User: The target is the toxin component of an Actinomycetota toxin-antitoxin system: MKIHESARKHGVADEDIVHAIDHALVIDDIGEEPDRWLVLGPDRAANMLEVVVLTTVEGTQLAIHAMRMRPAYEQLLRS

The starting nanobody is: EVQLLESGGGEVQPGGSLRLSCAASGFSFEYLKMSWYRQAPGKQREWVSVIGYGDKTKYAESVKGRFTISRDNAKNTLYLQMSSLRAEDTAVYYCAKSIKLPVGGYSRDKTYWGQGTLVTVKP

Co-folded model of the target and the binder:
Amino acid sequence: MKIHESARKHGVADEDIVHAIDHALVIDDIGEEPDRWLVLGPDRAANMLEVVVLTTVEGTQLAIHAMRMRPAYEQLLRS
Amino acid sequence: EVQLLESGGGEVQPGGSLRLSCAASGFSFEYLKMSWYRQAPGKQREWVSVIGYGDKTKYAESVKGRFTISRDNAKNTLYLQMSSLRAEDTAVYYCAKSIKLPVGGYSRDKTYWGQGTLVTVKP
Repeated sequence: MKIHESARKHGVADEDIVHAIDHALVIDDIGEEPDRWLVLGPDRAANMLEVVVLTTVEGTQLAIHAMRMRPAYEQLLRS
Repeated sequence: EVQLLESGGGEVQPGGSLRLSCAASGFSFEYLKMSWYRQAPGKQREWVSVIGYGDKTKYAESVKGRFTISRDNAKNTLYLQMSSLRAEDTAVYYCAKSIKLPVGGYSRDKTYWGQGTLVTVKP
């Protein structure tokens, strides 16, 4: 997992980004070219984050967006 | 609760047009992937079209050039504009949202389906 500078712009620590991905509760395929994933998962203090991850054609995963999860995604957690 | 409600189905003659709608509640699908599927009597449900990030679209080969998927994020509504309809397009049409649920080292798909709306293209 690599973390792009754009993923840090909302002040989420790299370790919290990785924690949210590693403990994801929901993963949503949101696009292609490149493959894009919305990940909903907790930071180390149990605050829910939304993270966007790309998968490059070489297979490298890159976090490009991370912030406190917006309310628009809350019902997806209630599966 | 996540809910999807399709509408706009009906009877048309070959070559006709219909616009299907899918109203979503319980989540916003801005930027998310949303799909249309259809199921003809006695057949398996088949994928028709998807819209995703950046409003990028894909279509099954059987409908390419005749159907257009779109959405209105302010109304949380997905559309399928169907034209040049053929008898083989007769089916119940469903909108759908799929997500993955990571559980115990593997991932399980969950799909939210609407009730469906019937499209009948007369012979």

How does it sit?

Model: All structures and outcomes here are computed predictions, with nothing measured. Numbering is sequential along each chain, not by antibody convention.

The binder lies along a target strand, with backbone hydrogen bonds from its K100 to target I27 and its Y53 to target I30. Binder K33, K58 and K97 form salt bridges with the target's acidic D28, D29 and E32, while binder I99 and P102 cover nonpolar side chains nearby. Binder V2, F27 and L32 rest against a target helix.

User: Trial 1 mutates S to T at position 98, in CDR3. What happens?

Model: Predicted affinity rises, making this the incumbent, the best design so far. Both residues only graze target D28, so contacts don't explain it. Branched threonine may steady the loop.

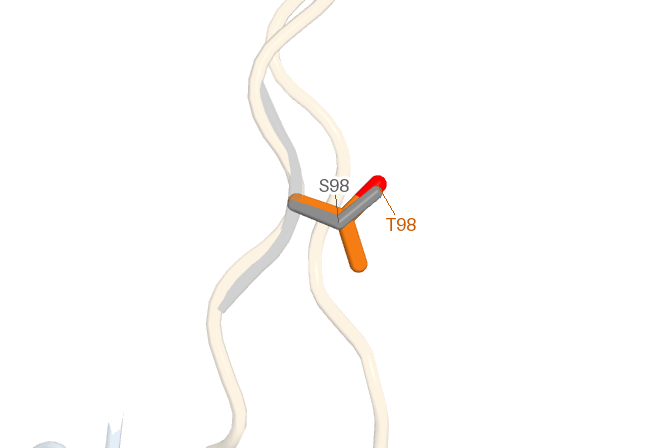
S to T at position 98, old side chain gray and new orange, with no target residue (blue elsewhere) close enough to draw. In every panel, a dashed line is a polar contact in that particular model; some don't hold up in repeat predictions, and the text doesn't count them.

User: Trial 2 pairs K to V at position 58, in CDR2, with P to T at position 102, in CDR3.

Model: This is a poorer predicted binder, so neither stays. V58 loses the salt bridge to target E32. T102 gains a backbone hydrogen bond to target L25 but gives up proline's packing against A24 and I27. Either loss could matter.

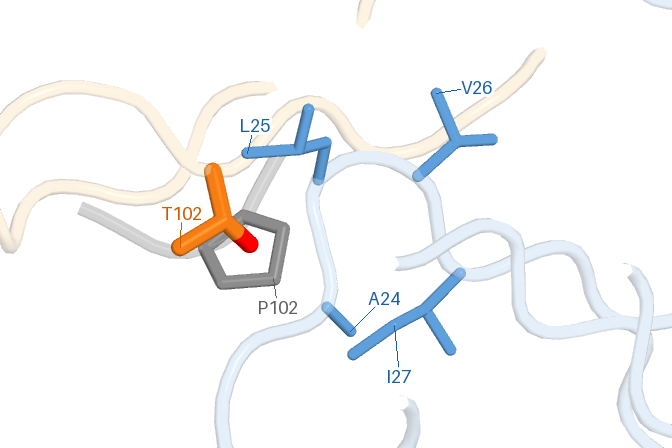
P to T at position 102, beside target A24, L25, V26 and I27.

User: And trial 3, K to Y at position 56, in CDR2, with P to W at position 102?

Model: Predicted affinity falls sharply, and the incumbent stands. K56 skims target E32 and E33, and P102 sits against target A24, L25 and I27. The variant has no reliable placement; tryptophan may be too bulky, though Y56 could contribute.

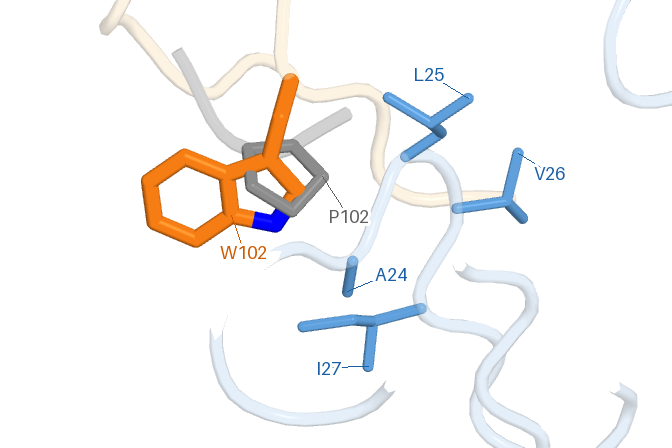
P to W at position 102, with target A24 through I27.

User: Trial 4 changes CDR1: F to Y at position 27 and S to T at position 28.

Model: Predicted affinity falls, so both are dropped. Y27 loses phenylalanine's contact with target L76, although T28 settles against target A72 and binder I99 reaches L76. The added hydroxyl may suit that nonpolar spot poorly.

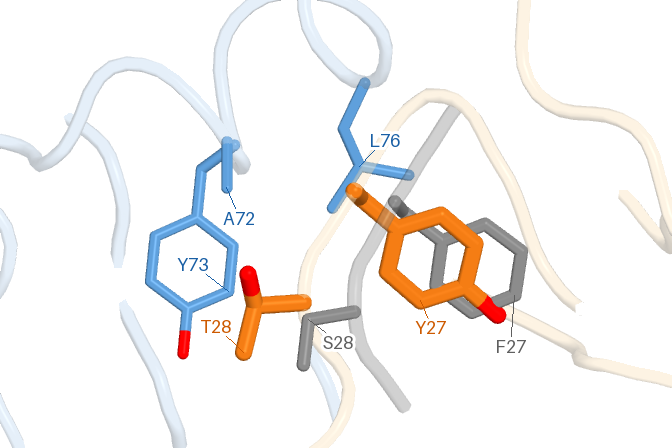
F to Y at position 27 and S to T at position 28, near target A72, Y73 and L76.

User: What about trial 5, K to E at position 110, in CDR3?

Model: It is a far poorer predicted binder and is discarded. K110 hydrogen-bonds to the backbone of S79, the target's last residue; with glutamate, no dependable pose emerges. An acid plausibly repels the chain's terminal carboxylate.

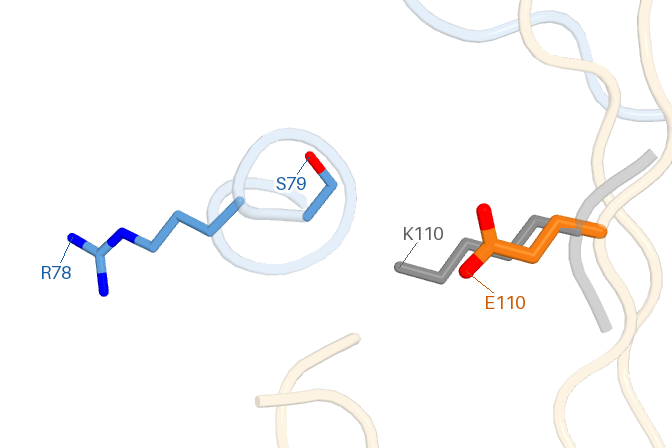
K to E at position 110, beside target R78 and S79.

User: Trial 6 combines L to W at position 32, in CDR1, with Y to V at position 112, in CDR3.

Model: Predicted affinity falls steeply, leaving the incumbent in place. L32 nestles against target I30 and Y73, while Y112 brushes target Q75 and L76. The variant's placement is uncertain, perhaps because tryptophan overfills leucine's space, but neither mutation is tested alone.

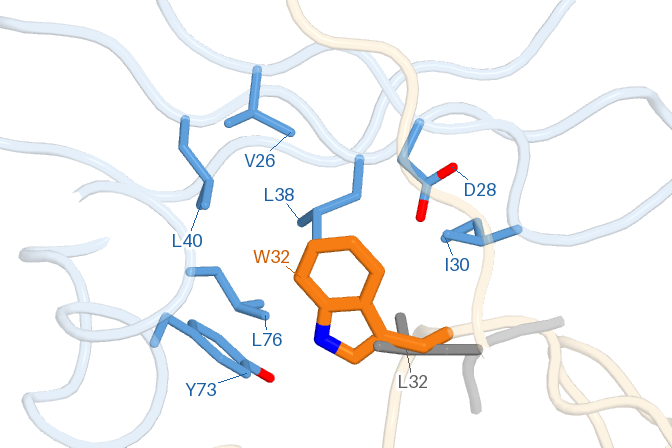
L to W at position 32, among target residues including I30, Y73 and L76.

User: Trial 7 makes G to S at position 52, in CDR2, and S to T at position 107, in CDR3.

Model: The pair gives a better predicted binder, the new incumbent. Glycine lightly touches target I30, serine also grazes G31, and position 107 makes no lasting contact either way. These contacts explain little.

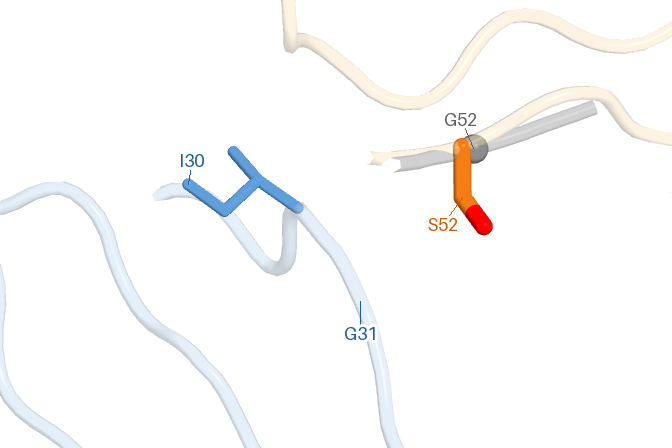
G to S at position 52, beside target I30 and G31.

User: And trial 8, S to G at position 52, with T to V at position 111, in CDR3?

Model: Predicted affinity falls, so S52 and T111 stay. Glycine loses the light touch on target G31, which binder K33 now contacts. Position 111 has no stable contact before or after. This suggests serine helps, without isolating it.

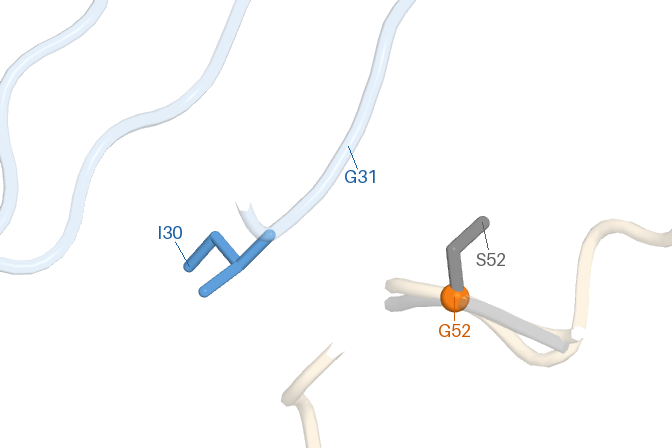
S to G at position 52, beside target I30 and G31.

User: Trial 9 has Y to F at position 31, in CDR1, and Y to L at position 112.

Model: The result is a much poorer predicted binder and is set aside. Y31 only skims target I30, and Y112 target L76, which doesn't explain why the variant lacks a reliable pose. Either tyrosine might support loop shape.

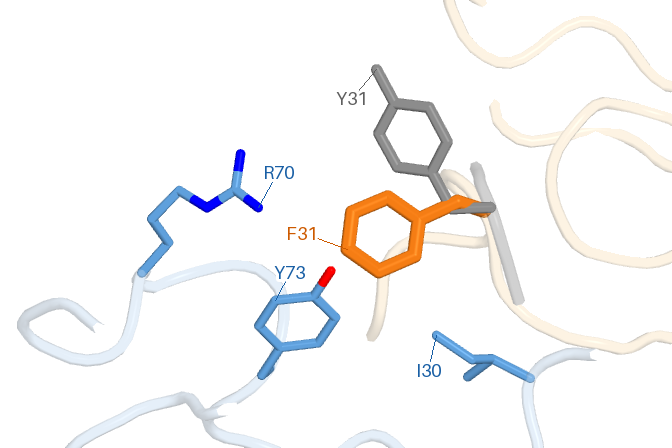
Y to F at position 31, near target I30, R70 and Y73.

User: How about trial 10, S to D at position 52 and T to D at position 98?

Model: Predicted affinity falls a long way, and neither is kept. D52 presses on target G31 and D98 still grazes target D28. Binder K33 loses its bridge to target E32, and binder K100 its contact with target W37. This acidic stretch probably repels added negative charge.

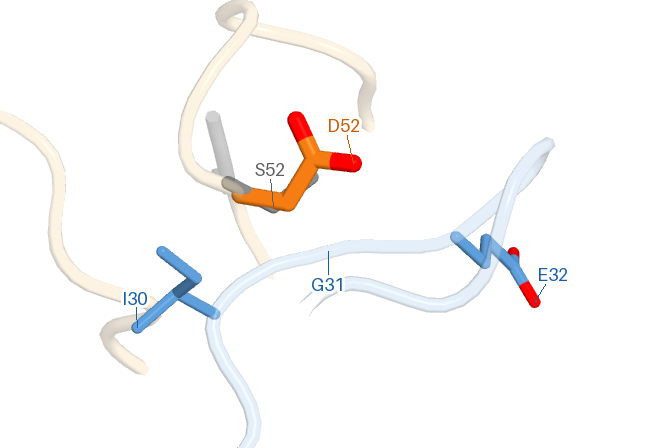
S to D at position 52, with target I30, G31 and E32.

User: Trial 11 is T to S at position 98.

Model: Serine makes a poorer predicted binder, so T98 remains. The marginal contact with target D28 is unchanged, but the outcome agrees with trial 1.

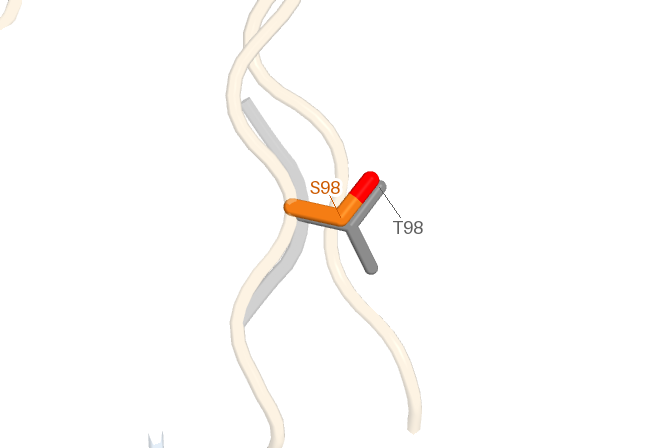
T to S at position 98, with no target residue close enough to draw.

User: Trial 12 joins F to L at position 27 with Y to F at position 53, in CDR2.

Model: Predicted affinity is about level, and the incumbent stays. L27 still meets target L76, and F53 keeps the backbone bond to target I30 and packing against I30 and R36, so the hydroxyl looks dispensable. Binder I99 and Y112 gain packing on L76, while binder S28 loses a backbone bond to target A72.

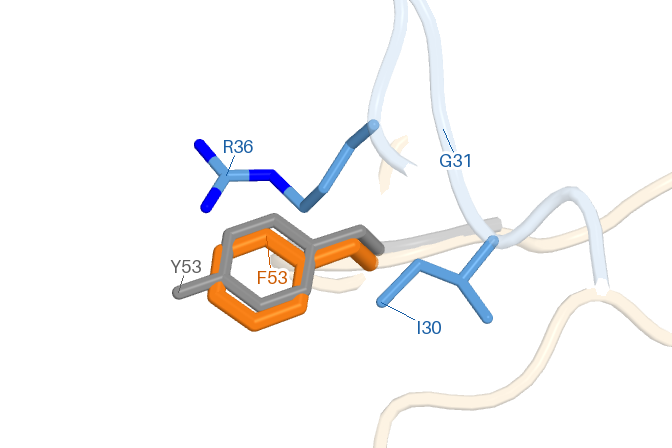
Y to F at position 53, beside target I30, G31 and R36.

User: And trial 13, T to H at position 98?

Model: Predicted affinity falls heavily, so threonine is retained. Histidine also just brushes target D28, leaving contacts uninformative. Its larger ring may distort the loop.

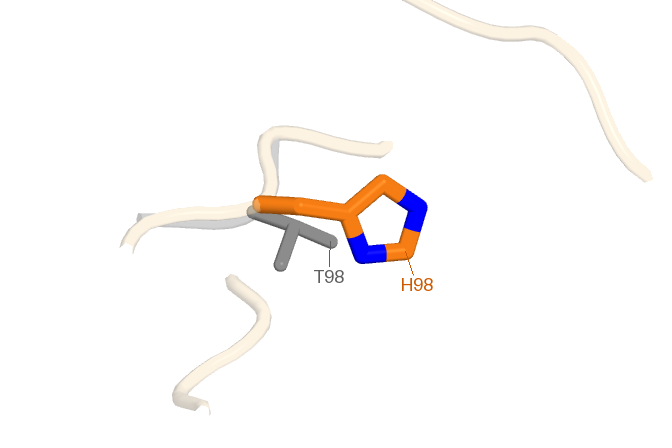
T to H at position 98, with no target residue near enough to show.

User: Trial 14 is S to D at position 28.

Model: Predicted affinity hardly moves, and serine stays. Aspartate trades the backbone hydrogen bond with target A72 for packing against it, apparently an even exchange.

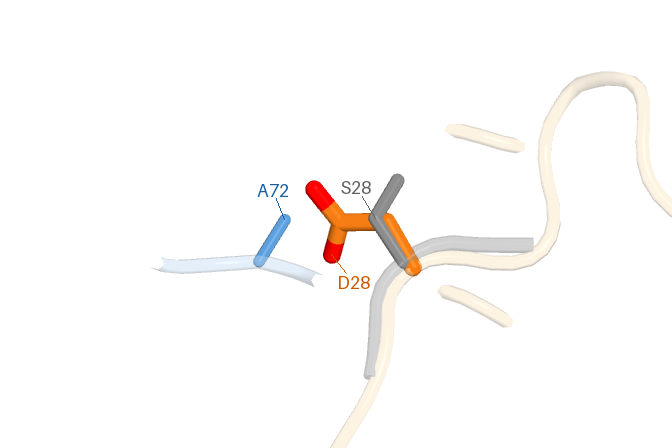
S to D at position 28, beside target A72.

User: Trial 15 makes F to I at position 29, in CDR1, and K to M at position 100, in CDR3.

Model: Predicted affinity rises, and both join the incumbent. M100 keeps lysine's backbone bond to target I27 and its packing against I27 and W37; uncharged methionine may suit those hydrophobic neighbours better. Neither residue at 29 steadily touches the target, but I29 could help indirectly.

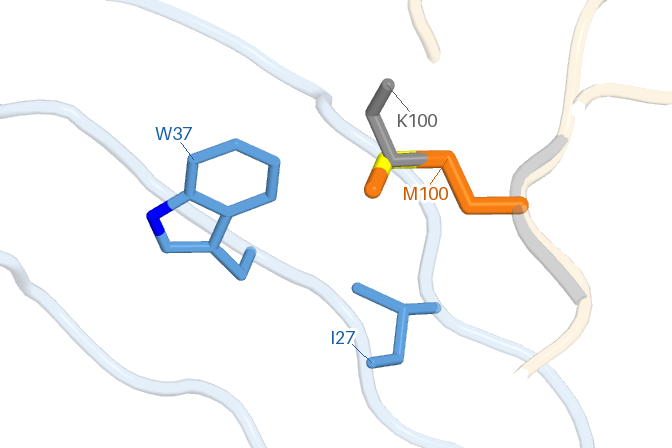
K to M at position 100, with target I27 and W37.

User: Trial 16 combines Y to K at position 53 with Y to D at position 112.

Model: This is a far poorer predicted binder and is not kept. Y53 lies against target I30 and R36, and Y112 grazes target Q75 and L76; the variant cannot be placed reliably. Lysine removes the ring and may repel R36, though D112 could also be responsible.

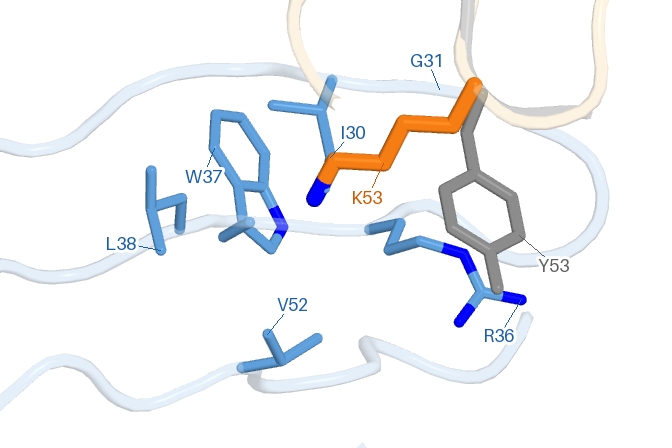
Y to K at position 53, laid onto the earlier design's pose, near target residues including I30, R36 and W37.

User: Which design is best overall?

Model: The trial 15 design, carrying I29, S52, T98, M100 and T107, is a far better predicted binder than the start, with a confidently modelled interface: EVQLLESGGGEVQPGGSLRLSCAASGFSIEYLKMSWYRQAPGKQREWVSVISYGDKTKYAESVKGRFTISRDNAKNTLYLQMSSLRAEDTAVYYCAKTIMLPVGGYTRDKTYWGQGTLVTVKP

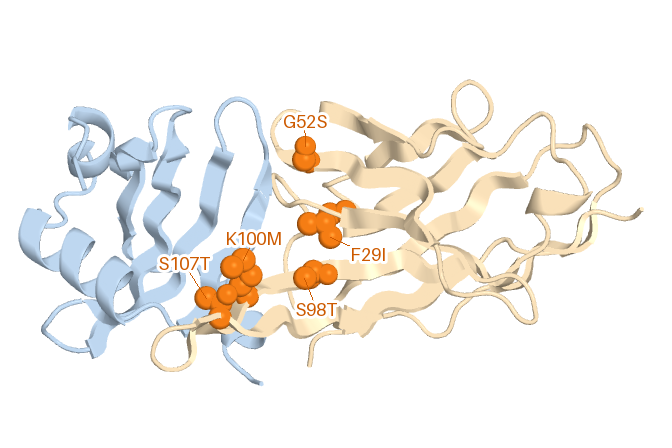
The whole final complex, target pale blue and binder pale orange, with side chains that differ from the start as orange spheres.

User: What does this target want from a binder?

Model: The predictions favor backbone pairing from binder positions 53 and 100 to target I30 and I27, with an aromatic ring at 53 and nonpolar I99, M100 and P102 alongside. They favor binder lysines at 33, 58 and 97 facing the target's acids, and at 110 facing its chain end. Against the helix, they suggest phenylalanine or leucine at binder position 27 and leucine at 32. Threonine is preferred at 98, and probably serine at 52, despite little contact.

Single mutations argue against binder E110 and H98. Paired mutations, less conclusively, argue against acids at 52 and 98, tryptophan at 32 or 102, and replacing Y112, since every variant without it lacks a reliable pose.